User: Thioredoxin from Helicobacter pylori has a surface where exposed hydrophobic groups and open stretches of backbone lie among charged side chains. How can an antibody Fv cover the greasy parts while giving the polar ones suitable partners?

Target: MSHYIELTEENFESTIKKGVALVDFWAPWCGPCKMLSPVIDELASEYEGKAKICKVNTDEQEELSAKFGIRSIPTLLFTKDGEVVHQLVGVQTKVALKEQLNKLLG

Starting Fv: VH: QVQLVQSGAEVKKPGASVKVSCKASGYTFTSAFIEWVRQAPRQGLEWMGEIVADSDNTRLNQKFKDRVTMTRDTSTSTVYMELSSLRSEDTAVYYCARSKIELLMDYWGQGTLVTVSS VL: DIVMTQTPLSLSVTPGQPASISCRSSQSLENFLGPSKRYWYLHKPGQPPQLLIYEDSYRASGVPDRFSGSGSGTDFTLKISRVEAEDVGVYYCMQALYLPYTFGGGTKVEIK

This is the structural model for those sequences.
Amino acid sequence: MSHYIELTEENFESTIKKGVALVDFWAPWCGPCKMLSPVIDELASEYEGKAKICKVNTDEQEELSAKFGIRSIPTLLFTKDGEVVHQLVGVQTKVALKEQLNKLLG
Amino acid sequence: QVQLVQSGAEVKKPGASVKVSCKASGYTFTSAFIEWVRQAPRQGLEWMGEIVADSDNTRLNQKFKDRVTMTRDTSTSTVYMELSSLRSEDTAVYYCARSKIELLMDYWGQGTLVTVSS
Amino acid sequence: DIVMTQTPLSLSVTPGQPASISCRSSQSLENFLGPSKRYWYLHKPGQPPQLLIYEDSYRASGVPDRFSGSGSGTDFTLKISRVEAEDVGVYYCMQALYLPYTFGGGTKVEIK
């Protein structure tokens, strides 16, 4: 079972308020999002207790997605202490995502 | 049903500014973006930029970035585009259009003619 | 900026006959990281523009199945299998892979 956190309008702010998070904006119809999903699952296990690995279903969270300017999916946001500090658009390698997470973790 | 209603036609002198409004209805205003597109006489369509309705975050065509300001008022579900330092080349019909994730400019306003003449 | 070249500039079509509109971009619009960003719009006389085709080949809501789109690389095409009187207007292609978004010059379709 993957350890990623499903984010909604209700839990978004409290979840990312402290620490480092990676937030994957996706949808069930999005083929490239499905290609990225196994990488997110792996990161969720590897970074448990270090960083919050999260997903937002854009079909269910339209206003949340629009608030962060999500125009294409997948889009990955990196946050630190509630602030967006980095953004990647499109499918990314596990190596690229780990480099960014480790940079933020310090 | 989604509807975008724009303010009426304007006649301006060179050097002035114009502010066009676009009132949205029939959907959750803050779930989408608004694009601005213009069409000068005998020319194609030209994308000017977009604004996120839930915030004032914008992406602007660099051609216009120093002269265009986009704002919105969530209480009235209205976006505004203001173009300053007008020239005769800015004579055009100005359109607003709604965008959602992957569905770009799926509904358009009726257009606003702005005429710049001395 | 990506230049979008439409051909033909105008079409005069006998009702019931097929029509085809081509759009060519100044560089490849292949998007290997996500969905296609190529679109078709119709501006009918007296109406606001409307979206016909998004992401190369998907019809927007309410668009009849006589409209179809396809494309790859620098080329994409809108086809109308049987032109009807209500199809009269100016058709525009558009790309949204690169900023600024850019449109083709338009193709006027009319009934002869």

Reply: It has to match shape and chemistry together, since burying a polar group without a partner costs energy. All structures and binding outcomes here are model predictions, not experimental findings. Binder residues carry HC or LC for heavy or light chain, and the rest are the target's. Numbering is sequential along each chain. Each mutant is compared with the baseline, the best design so far.

User: What does HC T30Y do in CDR-H1?

Reply: The mutant is less likely to bind, by the model. A large aromatic replaces a small polar side chain, but the starting Fv has no reliable placement on the target, so contacts cannot explain the result.

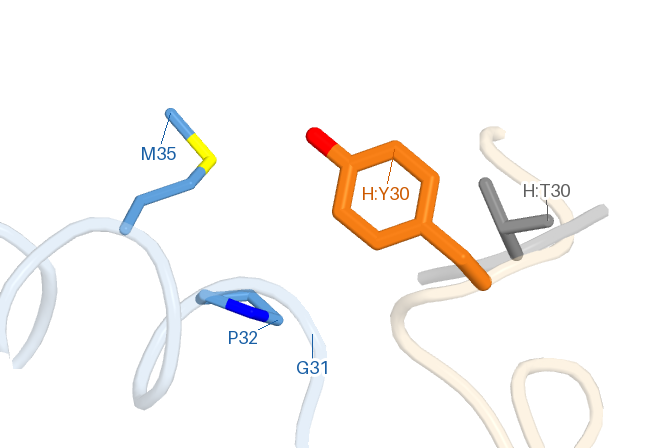
HC T30Y near target Gly31, Pro32 and Met35, with the old binder laid onto the new pose, the old side chain gray, the new one orange and target residues blue. The close-ups each come from a single predicted structure, whose polar contacts are dashed; only those that persist from model to model count as bonds in the text.

User: And HC N57I in CDR-H2?

Reply: Predicted binding is about as likely as before. Trading an amide for a branched hydrocarbon leaves the pose uncertain, and the baseline stays.

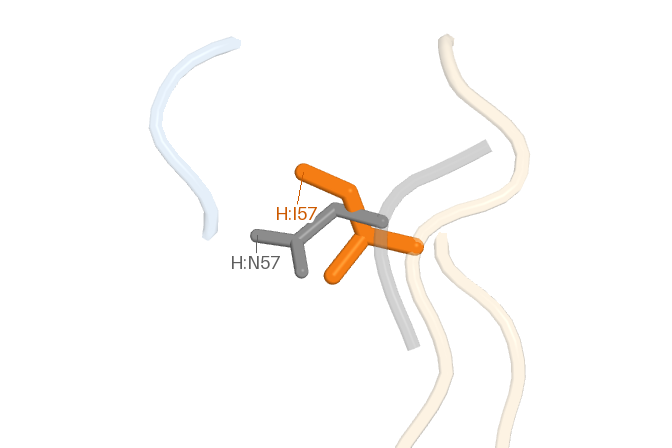
HC N57I, with no target residue near enough to draw.

User: What about HC T30Y/R59Q?

Reply: The model rates this pair less likely to bind. It adds a CDR-H1 ring and removes a CDR-H2 charge, with no dependable pose. The tyrosine also fares worse alone, so the glutamine need not be responsible.

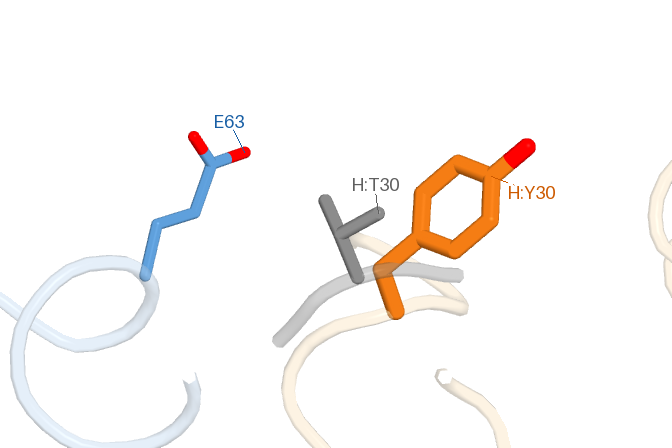
HC T30Y beside target Glu63.

User: How does HC E50S fare?

Reply: The predicted chance of binding is essentially unchanged. Removing this CDR-H2 acid does not settle the docking, and the baseline keeps its glutamate.

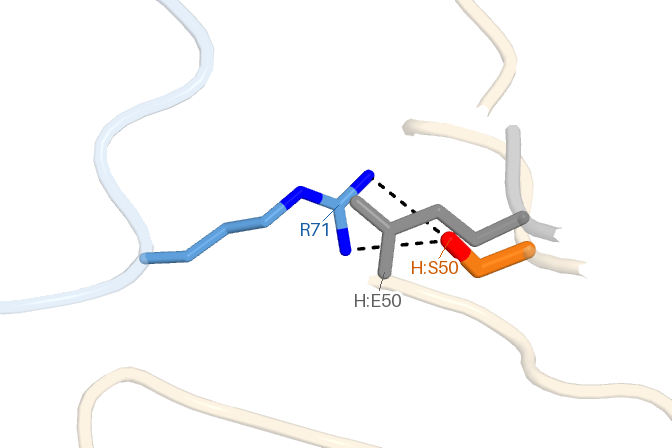
HC E50S beside target Arg71.

User: What happens with HC S31K?

Reply: Binding becomes less likely, by the model. CDR-H1 gains a long, positive side chain, but the complex is too uncertain to supply a reason.

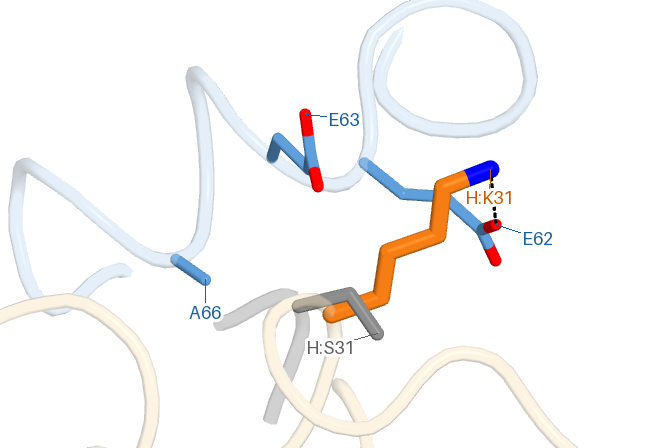
HC S31K near target Glu62, Glu63 and Ala66.

User: And HC T30W?

Reply: It is predicted to be less likely to bind. Like tyrosine, tryptophan does worse than threonine in this background, with no trustworthy contacts to interpret.

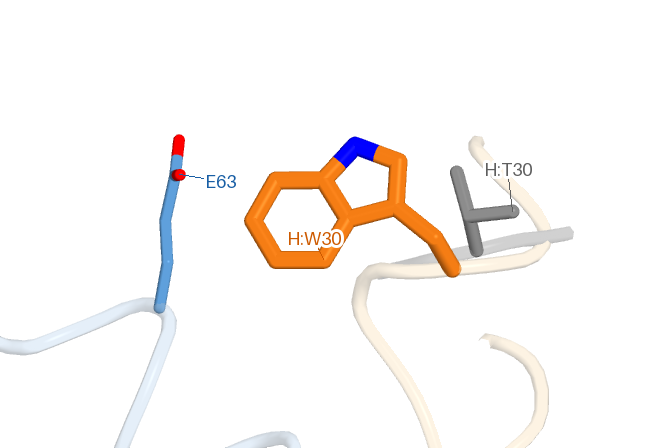
HC T30W near target Glu63, with the old binder overlaid on the new pose.

User: What does HC F33Q do?

Reply: It lowers the modelled likelihood of binding. An amide replaces a CDR-H1 ring, perhaps removing useful packing surface, though neither version docks convincingly.

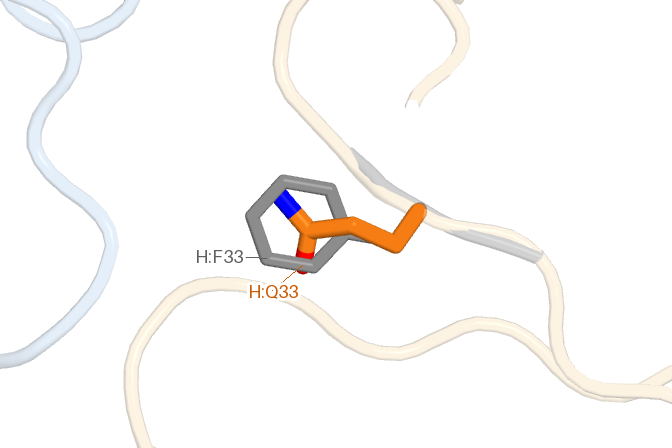
HC F33Q, with the old binder overlaid on the new pose and no target residue close enough to draw.

User: How about HC K100G in CDR-H3?

Reply: This mutant is less likely to bind, by the model. Glycine removes a charge and loosens the backbone, and the unresolved pose cannot tell those effects apart.

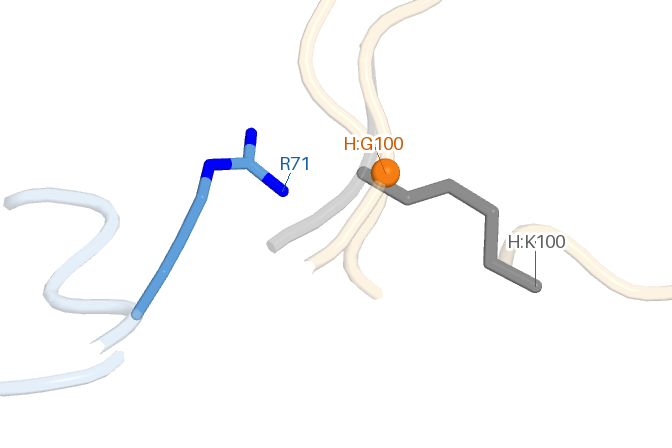
HC K100G near target Arg71, with the old binder overlaid on the new pose.

User: And HC T30Y/K100H?

Reply: The prediction is that binding is less likely. Both loops gain a ring, but no clear pose emerges and the histidine's own effect is not isolated. The starting Fv remains the baseline.

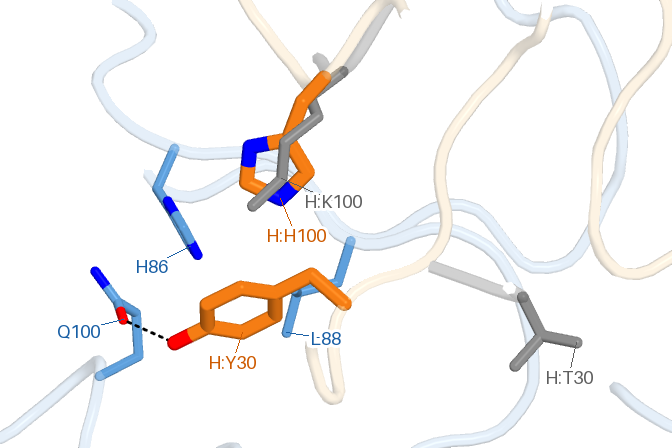
HC T30Y/K100H with target His86, Leu88 and Gln100, the old binder overlaid on the new pose.

User: What does HC E102R do?

Reply: It makes the Fv far more likely to bind, by the model, and becomes the baseline. A well-defined pose appears, with HC Arg102 of CDR-H3 lying against target Trp29. Arginine's flat, positive end generally suits an electron-rich indole better than a carboxylate does, which may explain the gain.

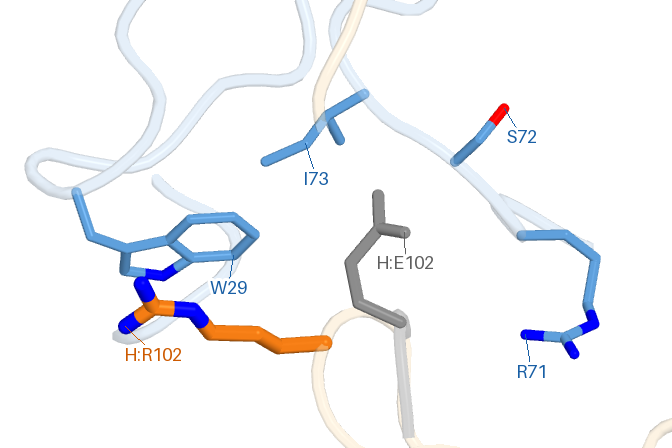
HC E102R with target Trp29, Arg71, Ser72 and Ile73.

User: What about HC K100F/R102M?

Reply: The pair is far less likely to bind in the prediction and is dropped. In the baseline, HC Lys100 rests against target Glu62 and forms a salt bridge with it, while HC Arg102 meets Trp29. With hydrophobic replacements, the pose becomes unreliable again. The lost charges probably matter, though their shares cannot be separated here.

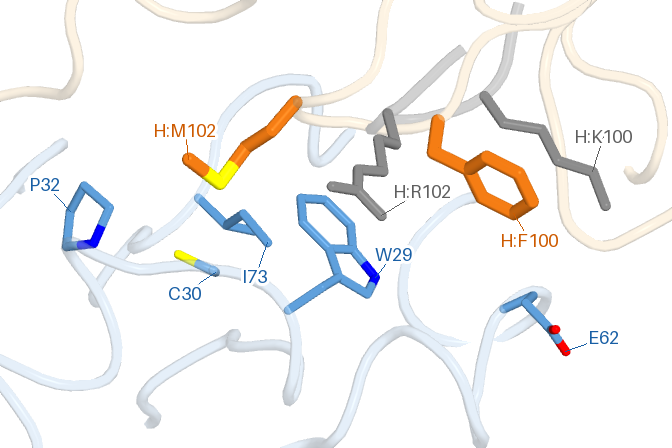
HC K100F/R102M with target Trp29, Cys30, Pro32, Glu62 and Ile73.

User: How does LC G34V fare in CDR-L1?

Reply: Binding is far more likely, by the model, and the valine is carried forward. Glycine only grazes target Pro32, Ile73 and Pro74, and valine is similarly light against Pro32, Ser72, Ile73, Val89 and Gly90. Next door, LC Pro35 now packs against Pro32, while HC Asp54 loses its packing with Lys67. Valine's own contacts hardly explain so large a gain. It may restrict the loop to a shape that seats the proline.

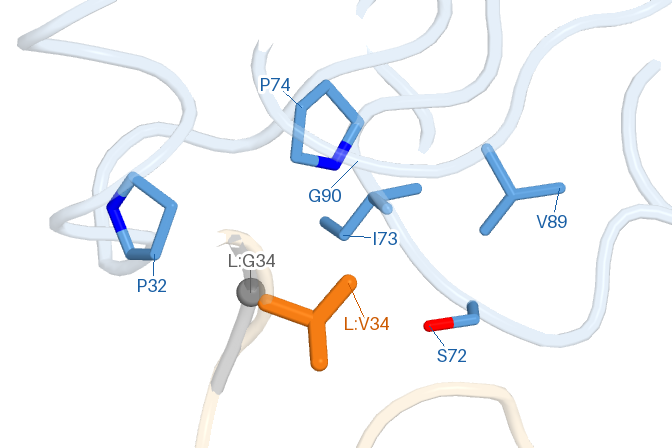
LC G34V among target Pro32, Ser72, Ile73, Pro74, Val89 and Gly90.

User: And HC S31N?

Reply: The model finds it less likely to bind, so serine stays. Asparagine keeps serine's packing against target Glu62 and adds hydrogen bonds to Glu62 and the Glu63 backbone, while HC Asp54 settles against Ala66 and Lys67. However, HC Thr28 loses its packing with Glu63, HC Thr30 its hydrogen bond to Glu63, and HC Phe33 its contact with Gly69. The new bonds apparently do not repay the disturbance along CDR-H1.

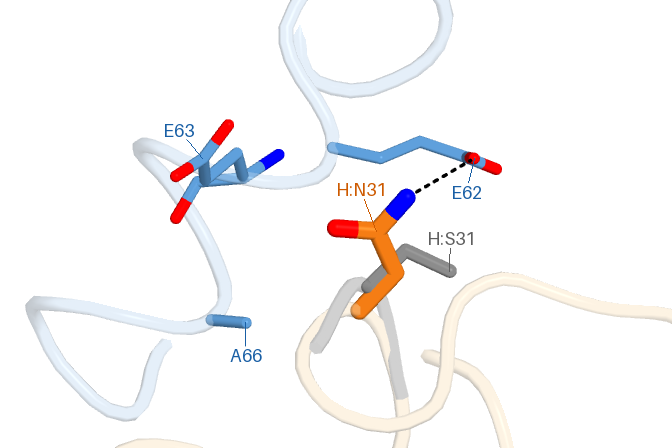
HC S31N near target Glu62, Glu63 and Ala66.

User: What does HC K100G do on this baseline?

Reply: It leaves the Fv slightly less likely to bind, by the model, and is not kept. The salt bridge to target Glu62 disappears, and glycine makes no lasting contact. The small penalty suggests that this charge pair helps without being essential.

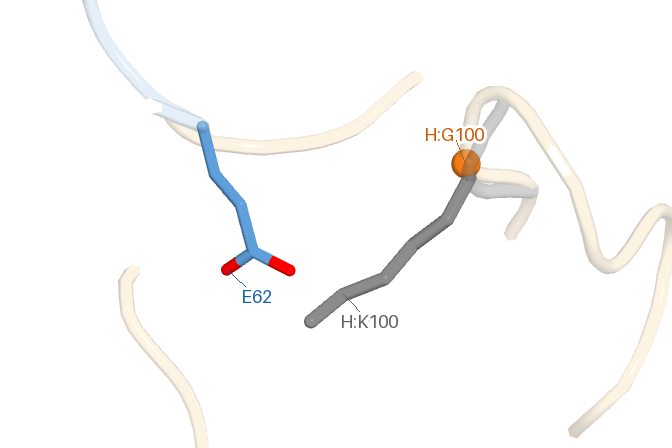
HC K100G beside target Glu62.

User: What about HC T30K/D54A?

Reply: This mutant is predicted to be more likely to bind and becomes the baseline. HC Lys30 lies against target Glu63, where threonine made a hydrogen bond. In CDR-H2, HC Ala54 nestles against Ala66 and Lys67, whereas aspartate only brushed Lys67. HC Phe33 also reaches Ala66 and LC Lys37 hydrogen-bonds to the Arg71 backbone, although HC Thr28 leaves Glu63. A methyl may be easier to bury against this helix than a carboxylate, but neither mutation can be credited alone.

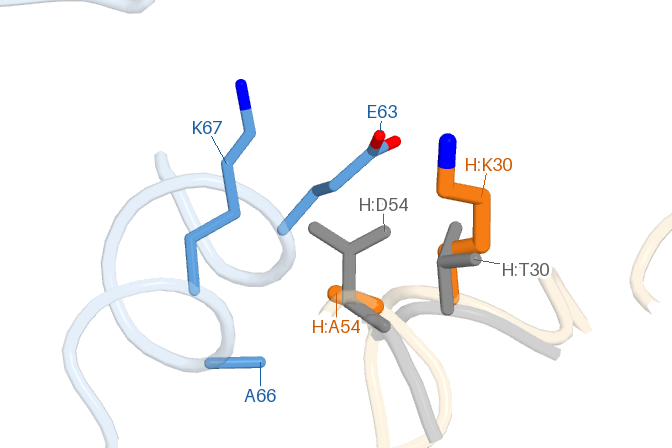
HC T30K/D54A with target Glu63, Ala66 and Lys67.

User: And HC K30Y?

Reply: By the model, it is about equally likely to bind, so lysine stays. Tyrosine also lies against target Glu63, while HC Lys100 loses its packing with Glu62. A positive charge thus seems unnecessary at HC position 30, and a ring that hurts the starting Fv is tolerated in this background.

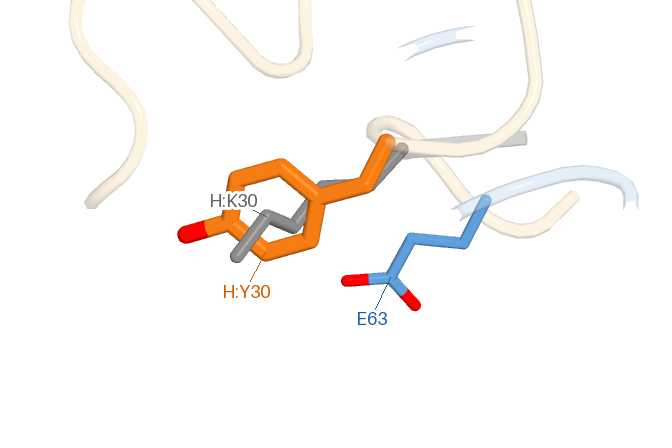
HC K30Y beside target Glu63.

User: What does HC I101W do in CDR-H3?

Reply: It makes predicted binding far less likely, and isoleucine is retained. Isoleucine fits among target Trp29, Thr58, Ile70 and Ile73. Tryptophan keeps the others but trades Ile70 for Arg71 and Ser72. Elsewhere, HC Thr28 and HC Ser31 gain contact with Glu63, while packing is lost between HC Lys30 and Glu63, HC Ala54 and Ala66, and HC Lys100 and Glu62. The indole is probably too bulky for this hollow and shifts the neighboring loops.

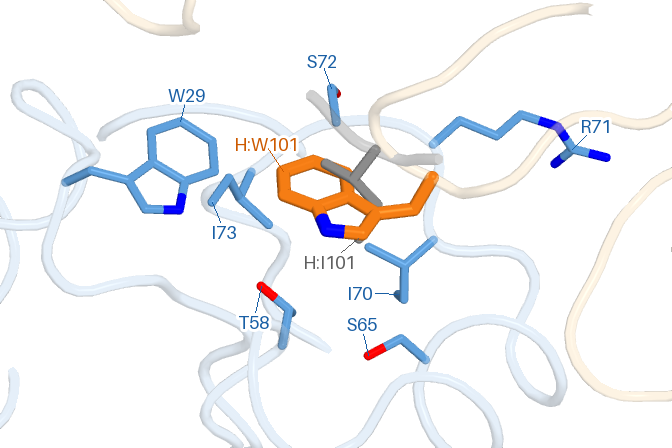
HC I101W among target Trp29, Thr58, Ser65, Ile70, Arg71, Ser72 and Ile73.

User: How about LC F32P/L33N?

Reply: The modelled likelihood of binding holds about level, and the baseline stands. LC Pro32 skims target Pro32, as phenylalanine did, and also Met35. LC Asn33 preserves leucine's packing against Gly90 and Val91 and its backbone-to-backbone hydrogen bond with Val91. HC Lys100 gains a backbone hydrogen bond to Arg71 but loses packing with Glu62, and Arg71 loses its packing with HC Glu50 and its bond to LC Lys37. The tolerance may reflect a CDR-L1 contact that relies largely on backbone.

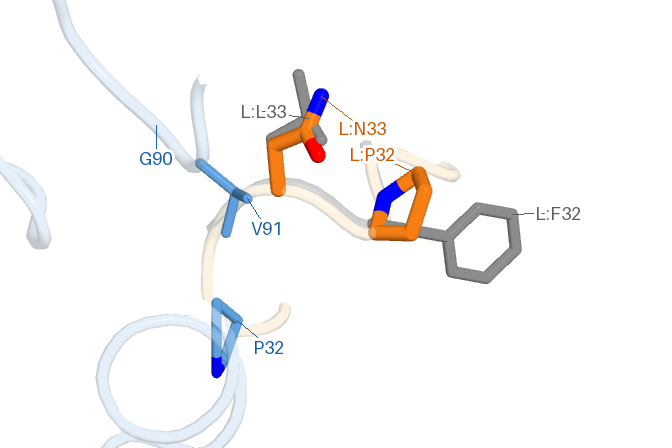
LC F32P/L33N with target Pro32, Gly90 and Val91.

User: Which design ranks highest overall?

Reply: The Fv carrying HC T30K/D54A/E102R and LC G34V, which by the model is far more likely to bind than the start and has a confidently predicted interface.

Its sequence: VH: QVQLVQSGAEVKKPGASVKVSCKASGYTFKSAFIEWVRQAPRQGLEWMGEIVAASDNTRLNQKFKDRVTMTRDTSTSTVYMELSSLRSEDTAVYYCARSKIRLLMDYWGQGTLVTVSS VL: DIVMTQTPLSLSVTPGQPASISCRSSQSLENFLVPSKRYWYLHKPGQPPQLLIYEDSYRASGVPDRFSGSGSGTDFTLKISRVEAEDVGVYYCMQALYLPYTFGGGTKVEIK

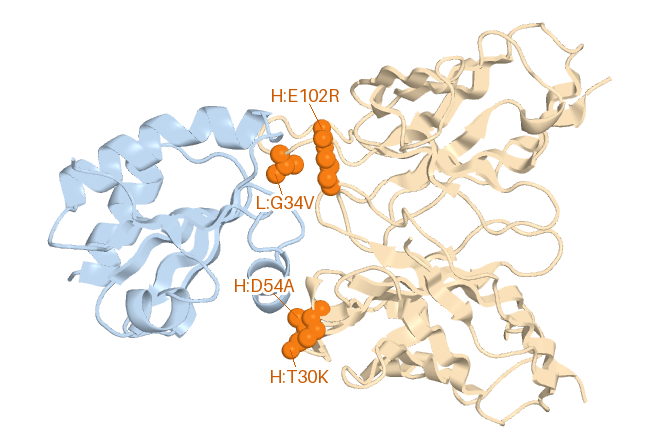
The whole complex, with the target pale blue, the binder pale orange and the side chains that differ from the start as orange spheres.

User: What does this target want from a binder?

Reply: The predictions favor covering target Trp29 with arginine at HC 102 and a medium-sized aliphatic side chain at HC 101, which also reaches Ile70 and Ile73. In CDR-L1, they favor valine over glycine at LC 34, with LC Pro35 against Trp29, Cys30 and Pro32, and the backbone of LC 33 paired with Val91.

Around that center, the modelled interface pairs HC Lys100 with Glu62 and HC Glu50 with Arg71. HC Phe33 and LC Lys37 also meet Arg71, as does HC Arg59 despite its like charge. Along the helix from Glu62 to Lys67, the favored combination is serine at HC 31, alanine at HC 54, and lysine or tyrosine at HC 30.

The predictions argue against glutamate at HC 102, tryptophan at HC 101, hydrophobic replacement of HC Lys100 and HC Arg102 together, lysine or asparagine at HC 31, and glutamine in place of the ring at HC 33.